# Side-chain swaps in a minibinder for a halobacterial regulator

The target is an HTH-type transcriptional regulator from Halobacteria.

Target sequence: MTEDAYEEAKIEVADAMAHTAEIYGLNRSYGRVYGLLYFSDEPKSLDELAAESGYAKSTVSNAMTALERYHLVHRRSIPGDGRKVYFEAETDYWTIIREVLEQQGRREIRIMQRALRNAEHALDDAPETERTNRAAERIAQLQQLNEQCERMIDFFTNIPDDELLAIVEESRERDARNEE

Starting binder: EKSLDEDDRREFVKFFIESLKDYFKDKRDNGPFSFYFFFLYFLKNVKKNPRFSRLFRKVLEEFKR

Predicted starting complex, target first:
Amino acid sequence: MTEDAYEEAKIEVADAMAHTAEIYGLNRSYGRVYGLLYFSDEPKSLDELAAESGYAKSTVSNAMTALERYHLVHRRSIPGDGRKVYFEAETDYWTIIREVLEQQGRREIRIMQRALRNAEHALDDAPETERTNRAAERIAQLQQLNEQCERMIDFFTNIPDDELLAIVEESRERDARNEE
Amino acid sequence: EKSLDEDDRREFVKFFIESLKDYFKDKRDNGPFSFYFFFLYFLKNVKKNPRFSRLFRKVLEEFKR
């Protein structure tokens, strides 16, 4: 890959990730900077990411903080340059998928939990009728489903990395065989 | 420990991964609750299978608050 083609591919990926972030209501700078870092062949400093992305250094710093919370980027120190912090992207797709599942899945569950608590409180003051009792029962069923979803996320995020990767590898081998 | 044994855990994780792949296969889910609906899909399939229902109950017990 020539240097020009490499740069074009990196920019296209970063633009796609910025667009994807916007579709999901995230800051597009998170997607763009992550994409630039993901495609990079080396760790990058905040200054390098700012120059490459065109965002202010403070914007890049905020993106790195958010991406670090999702475990999508990692800090590194380069030996002999102990003051300067570098970042590199997590590139193991299933680790990335697991982090996205945890962060976005818990967010979706919290939104539903809040709505269900609000509905439950509204019924606390209502007279007991067939309609309100049926509504209360349905709300309790949804609350139980939400708890079960949250426990599933707990389970999946607590799988040791080596176990997850081994299972994923077995699945890839089966899929390849089936396509033959 | 009172958790799943290694073989049961492996099979349940495989089922979860395969369900995730099946649900998102054609990339039509673009709403803000894509993972929530995936979880409902997954739980429905778990409850249809007596072995996975038992395994899921162990998961619920292990992570009970």

Nothing here is measured in a lab: every structure and every outcome is a computer prediction.

## Step 1: alanine in place of Val13

With alanine in place of Val13 in the binder's first helix, computed binding goes up. Valine touches the target's Phe155, Ile159 and Ile167, while alanine gives up Ile167. Nearby, binder Ile17 gains target Leu164, and binder Leu20 gains target Leu101. The smaller side chain probably lets the helix settle better against this nonpolar surface. This design becomes the baseline.

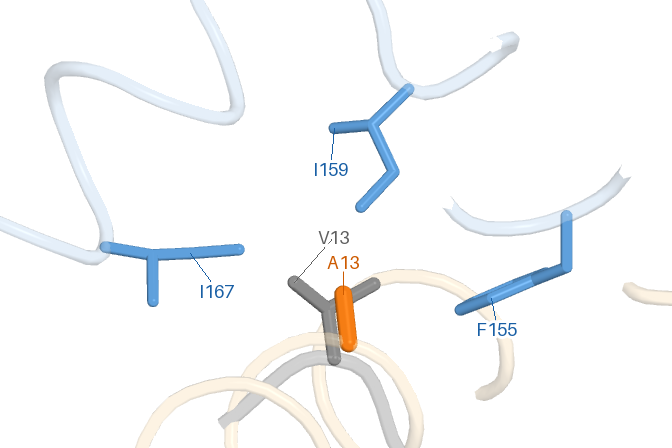
Alanine in place of Val13 near target Phe155, Ile159 and Ile167, with the old side chain gray, the new one orange and target residues blue. These views use one predicted model apiece and draw its polar contacts as dashes; a bond that most other predictions lack is treated as absent in the text.

## Step 2: tyrosine in place of Phe39

Tyrosine in place of Phe39, in the second helix, leaves computed binding about level. The ring trades the target's Leu101, Ile109 and Ile153 for Leu145 and Met152, keeping Cys149. One nonpolar resting place seems as good as the other, and the baseline stays.

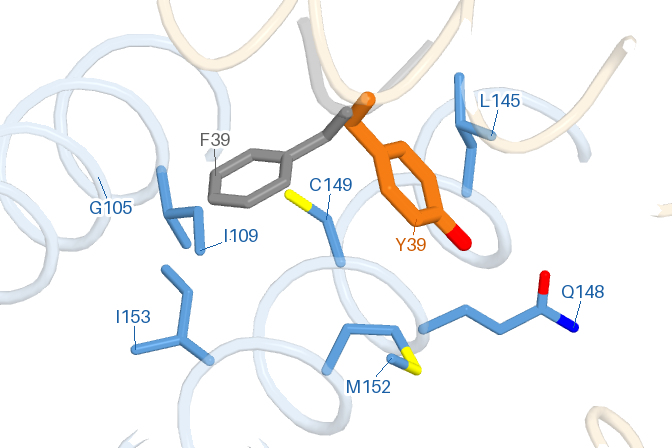
Tyrosine in place of Phe39, with target Ile109, Leu145, Cys149, Met152 and Ile153.

## Step 3: arginine in place of Lys14

Computed binding hardly moves with arginine in place of Lys14. Both of these long, positive side chains reach from the first helix across target Ile167 to form a salt bridge with target Glu170. The swap is not kept.

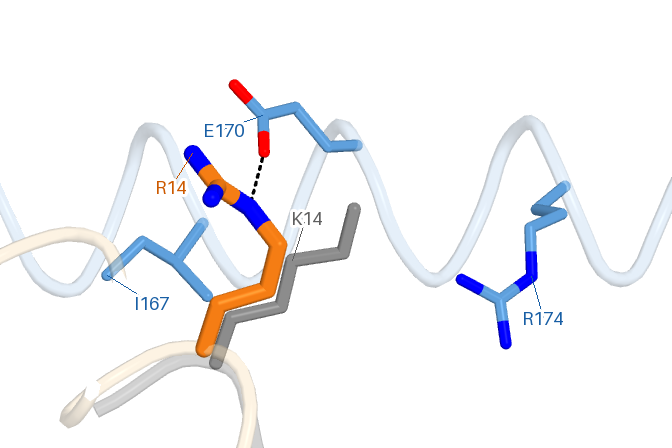
Arginine in place of Lys14, beside target Ile167, Glu170 and Arg174.

## Step 4: lysine in place of Arg9

Lysine in place of Arg9, also in the first helix, lowers computed binding. Arginine rests against target Phe155 and forms a salt bridge with target Glu163. Lysine only grazes the ring and loses the bridge. The charge is the same, so arginine's longer reach and flat tip probably matter here. Arg9 stays.

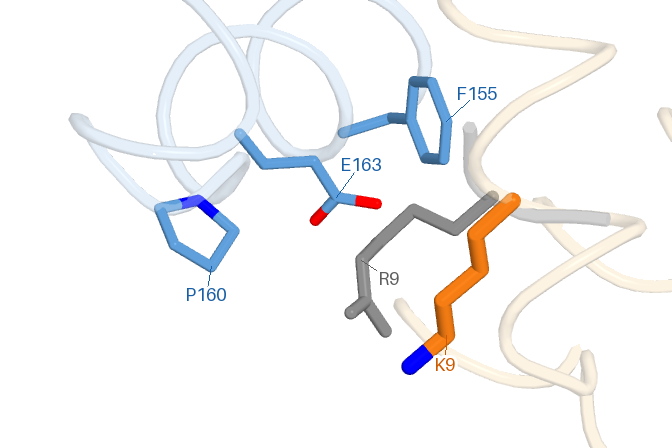
Lysine in place of Arg9, near target Phe155 and Glu163.

## Step 5: isoleucine in place of Leu4, valine in place of Asn30, threonine in place of Tyr36

When isoleucine replaces Leu4, valine replaces Asn30 and threonine replaces Tyr36, computed binding goes down. Position 4, in the opening loop, lets go of target Phe155, while loop position 30 has no lasting target contact either way. In the second helix, threonine hydrogen-bonds to target Glu108 but loses tyrosine's contact with Met112 and its hydrogen bond to Asn146. Either loss of contact could explain the drop, and all three swaps are discarded.

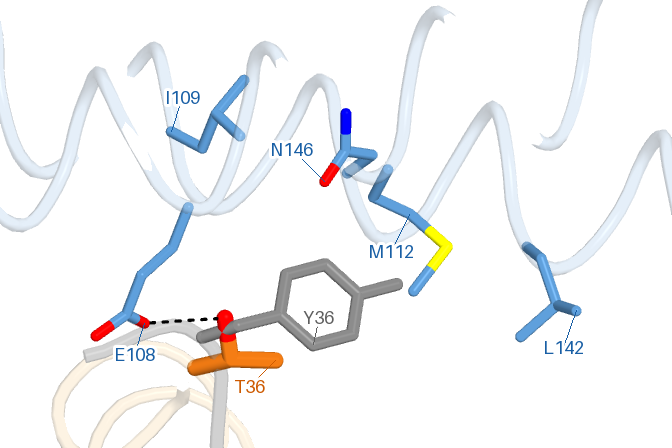
Threonine in place of Tyr36, with target Glu108, Met112 and Asn146.

## Step 6: serine in place of Lys14, tyrosine in place of Leu20, arginine in place of Phe63

Serine in place of Lys14, tyrosine in place of Leu20 and arginine in place of Phe63 together bring computed binding down. Serine is too short and uncharged to keep the salt bridge to target Glu170. Tyrosine, on the first helix, retains target Trp94 but exchanges Leu101 for Ile97. In the third helix, arginine abandons phenylalanine's contacts with target Arg151, Asp154, Phe155 and Asn158. The blame cannot be divided, and the baseline holds.

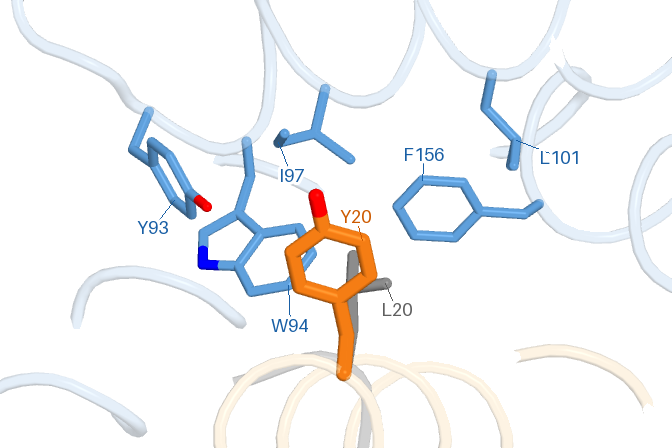
Tyrosine in place of Leu20, among target Trp94, Ile97 and Leu101.

## Step 7: valine in place of Phe56

Computed binding goes down sharply with valine in place of Phe56. The phenylalanine extends from the third helix to cover target Gln148 and Met152, whereas valine just brushes Met152. Binder Leu60 picks up that methionine, but apparently cannot make up for the missing ring. Phe56 stays.

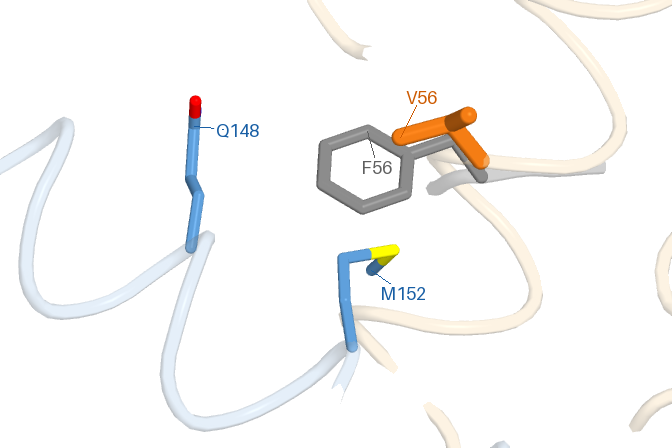
Valine in place of Phe56, facing target Gln148 and Met152.

## Step 8: valine in place of Ile17, isoleucine in place of Tyr36, asparagine in place of Lys47

A large fall in computed binding follows valine in place of Ile17, isoleucine in place of Tyr36 and asparagine in place of Lys47. The shorter valine keeps target Trp94 and Ile167 but loses Leu164. Isoleucine still meets target Glu108 and Met112, but its side chain cannot hydrogen-bond to Asn146. Position 47, in the second helix, gives up only a faint touch on target Gln148. The first two swaps look the likelier causes, and none is kept.

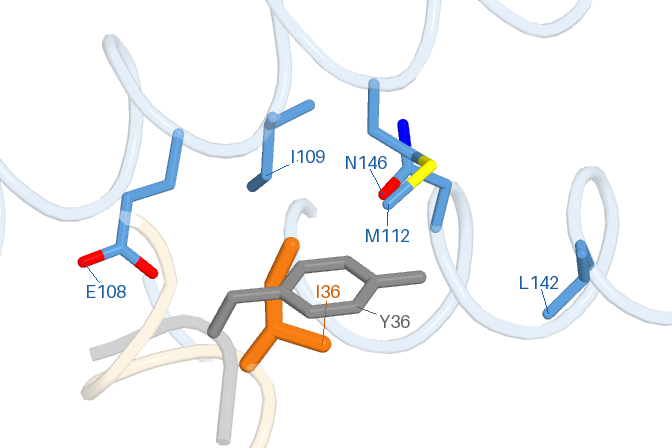
Isoleucine in place of Tyr36, with target Glu108, Met112 and Asn146.

## Step 9: histidine in place of Ser34, arginine in place of Phe35, methionine in place of Phe39

Histidine in place of Ser34, arginine in place of Phe35 and methionine in place of Phe39 send computed binding far down. Phe35, in the loop before the second helix, lies against target Val100, Leu101, Gln104 and Gly105. Arginine leaves them all and forms a salt bridge with target Glu108, probably a poor trade for so much nonpolar contact. Methionine shifts toward target Leu145 and Met152, and histidine loses serine's light contact with Glu108. The baseline is unchanged.

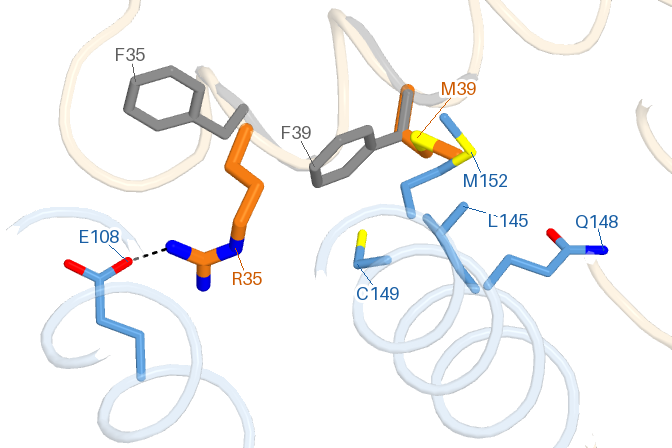
Methionine in place of Phe39 and arginine in place of Phe35 near target Glu108, Leu145, Cys149 and Met152, with the old binder laid onto the new pose.

## Step 10: methionine in place of Ser34

Methionine in place of Ser34 makes no real difference to computed binding. This loop position goes from skimming target Glu108 to forming a backbone hydrogen bond with it. The larger side chain finds no evident partner of its own, and serine stays.

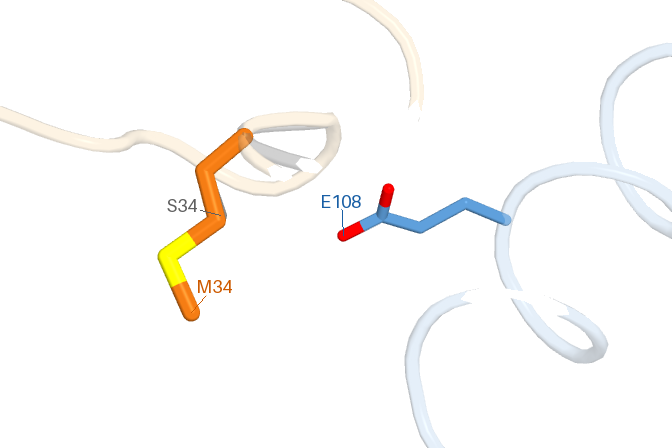
Methionine in place of Ser34, next to target Glu108.

## Step 11: aspartate in place of Phe63

With aspartate in place of Phe63, computed binding drops steeply. The ring's contacts with target Asp154, Phe155 and Asn158 disappear, as does the backbone hydrogen bond to Arg151. Aspartate still touches Arg151, but it brings a negative charge close to Asp154. Lost packing and repulsion probably both contribute, so Phe63 remains.

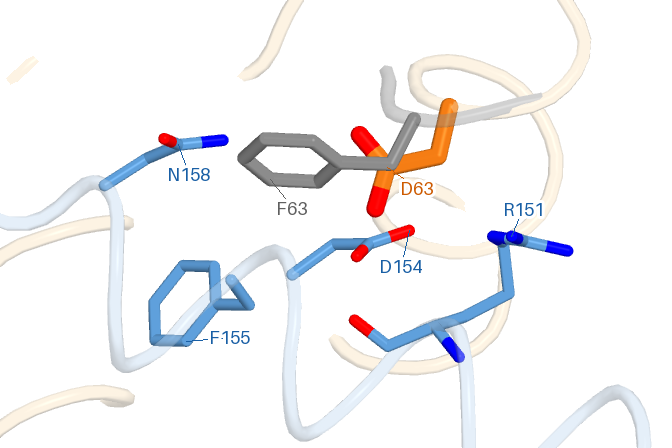
Aspartate in place of Phe63, with target Arg151, Asp154, Phe155 and Asn158.

## Step 12: proline in place of Leu4, asparagine in place of Arg10, isoleucine in place of Asn30

Computed binding goes down with proline in place of Leu4, asparagine in place of Arg10 and isoleucine in place of Asn30. Proline loses target Phe155. Arg10, in the first helix, has a backbone hydrogen bond with target Glu163 and leans on Ile167, but the shorter asparagine scarcely reaches either. Isoleucine adds only a glancing contact with target Tyr24. The losses seem to outweigh that gain, and the set is dropped.

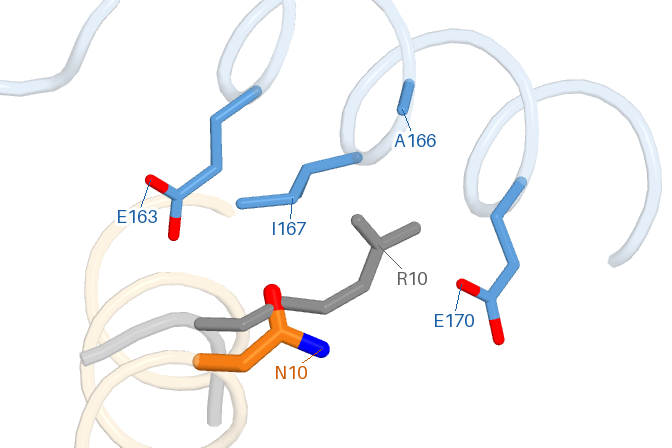
Asparagine in place of Arg10, near target Glu163 and Ile167.

## Step 13: serine in place of Phe33, histidine in place of Tyr36, tyrosine in place of Phe42

Putting serine in place of Phe33, histidine in place of Tyr36 and tyrosine in place of Phe42 takes computed binding down a long way. Serine gives up the loop's packing against target Glu108 and Ile111. Histidine loses target Met112, but its side chain hydrogen-bonds to both Glu108 and Asn146. Position 42, in the second helix, keeps target Met152. Removing the Phe33 ring is a plausible cause, though it is not tested alone. The baseline stands.

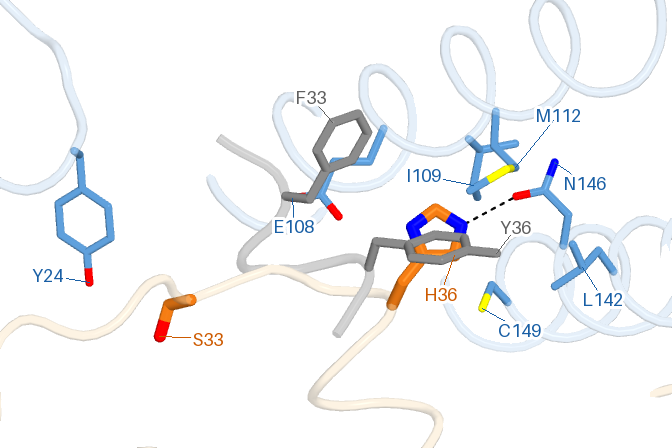
Histidine in place of Tyr36 and serine in place of Phe33, with target Tyr24, Glu108, Met112 and Asn146.

## Step 14: asparagine in place of Glu6, arginine in place of Phe12, phenylalanine in place of Tyr36

Asparagine in place of Glu6, arginine in place of Phe12 and phenylalanine in place of Tyr36 make computed binding plunge. The binder can no longer be placed reliably, so only the old contacts offer clues. In the first helix, Glu6 merely skims target Glu163, but Phe12 sits against target Met152 and Phe155, where a charge would likely fit badly. Phenylalanine at 36 also lacks a hydroxyl to offer target Asn146. Nothing carries forward.

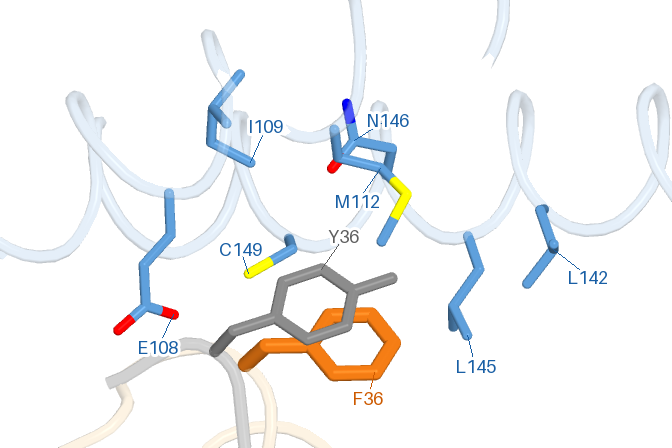
Phenylalanine in place of Tyr36, with target Glu108, Met112 and Asn146.

## Step 15: leucine in place of Phe24, histidine in place of Tyr36, tyrosine in place of Phe39

With leucine in place of Phe24, histidine in place of Tyr36 and tyrosine in place of Phe39, computed binding goes up. Leucine, in the first helix, adds a faint contact with target Trp94. Histidine leaves target Met112, hydrogen-bonds to Glu108 and Asn146, and nestles against Ile109 and Cys149. Tyrosine lies along target Leu145, Cys149 and Met152, and hydrogen-bonds to Gln148.

Tyr39 alone changed little, and His36 was part of the large drop in step 13. The two rings may suit each other, but Leu24 could also contribute, so the credit belongs to the set. All three enter the new baseline.

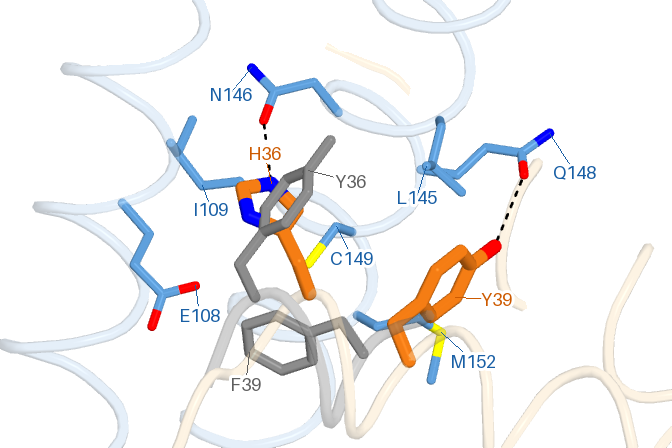
Histidine in place of Tyr36 and tyrosine in place of Phe39, with target Glu108, Asn146, Gln148, Cys149 and Met152.

## Step 16: aspartate in place of Glu18, asparagine in place of Ser34, glutamate in place of Leu60

Computed binding declines with aspartate in place of Glu18, asparagine in place of Ser34 and glutamate in place of Leu60. On the first helix, aspartate keeps the salt bridge to target Arg174 but loses the hydrogen bond to Ser171. Asparagine touches target Glu108 without the hydrogen bond serine now makes. In the third helix, glutamate trades leucine's packing against target Gln148, Arg151 and Met152 for a salt bridge with Arg151. That bridge apparently cannot cover the combined losses, and the swaps are set aside.

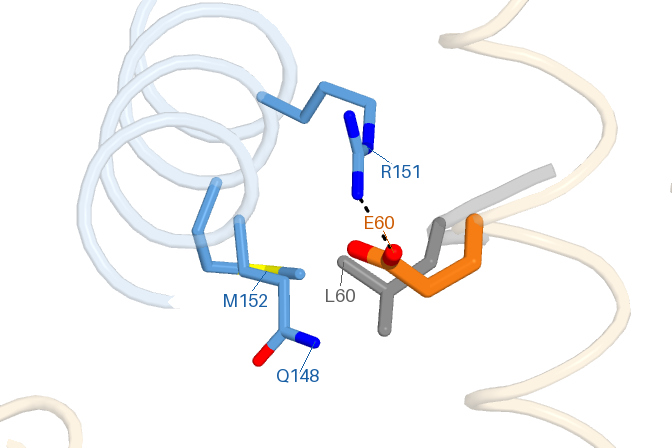
Glutamate in place of Leu60, facing target Gln148, Arg151 and Met152.

## Step 17: phenylalanine in place of Arg9, arginine in place of Lys14, alanine in place of Lys64

Phenylalanine in place of Arg9, arginine in place of Lys14 and alanine in place of Lys64 leave computed binding essentially flat. In this baseline Arg9 only grazes target Phe155, while phenylalanine settles against it and Ile159. Binder Arg10 gains a salt bridge with target Glu163, and Arg14 preserves lysine's contacts. Alanine, in the closing loop, loses most of its contact with target Arg151. Gains and losses may cancel, and the baseline stays.

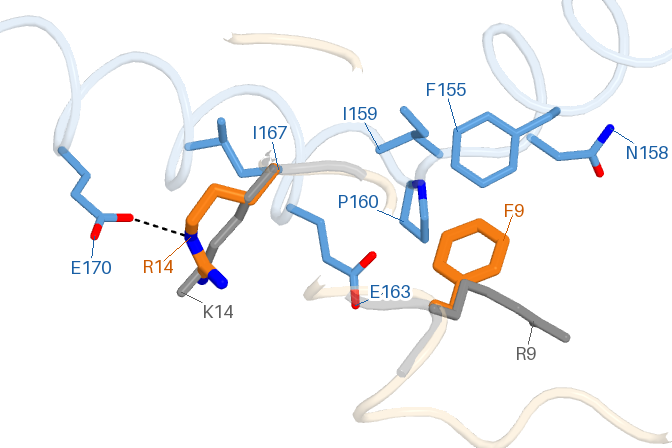
Phenylalanine in place of Arg9 and arginine in place of Lys14, with target Phe155, Ile159, Ile167 and Glu170.

## The resulting design

The best design comes from step 15 and carries Ala13, Leu24, His36 and Tyr39. Its computed binding is far above that of the starting binder, and its interface is predicted with confidence.

Final binder: EKSLDEDDRREFAKFFIESLKDYLKDKRDNGPFSFHFFYLYFLKNVKKNPRFSRLFRKVLEEFKR

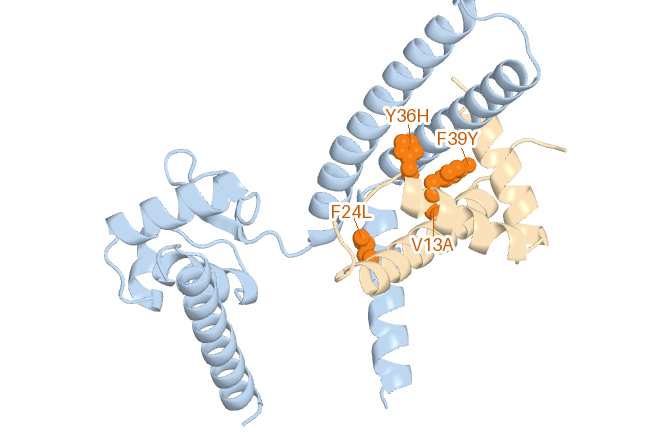
The whole final complex, with the target pale blue, the binder pale orange and the side chains that differ from the start as orange spheres.

## What this target wants from a binder

The predictions favor nonpolar cover for the target surface around Met152, Phe155 and Phe156. The clearest evidence is for large rings at binder positions 56 and 63, where valine and aspartate, respectively, are each very costly. Binder Phe12, Ile17, Leu20, Phe35 and Leu60 also carry the interface, though they were changed only in groups. Position 13 does better small, with alanine preferred to valine.

Near target Glu108, Asn146 and Gln148, the predictions favor rings that can hydrogen-bond: His36 and Tyr39, in combination with Leu24. At position 14, either lysine or arginine can pair with target Glu170. Position 9 fares better with arginine than lysine, and tolerates phenylalanine in a later combination.

The swaps to avoid are those that shrink the large nonpolar side chains or replace them with charges. At positions 35 and 60, the designs that traded such packing for a salt bridge both have weaker computed binding.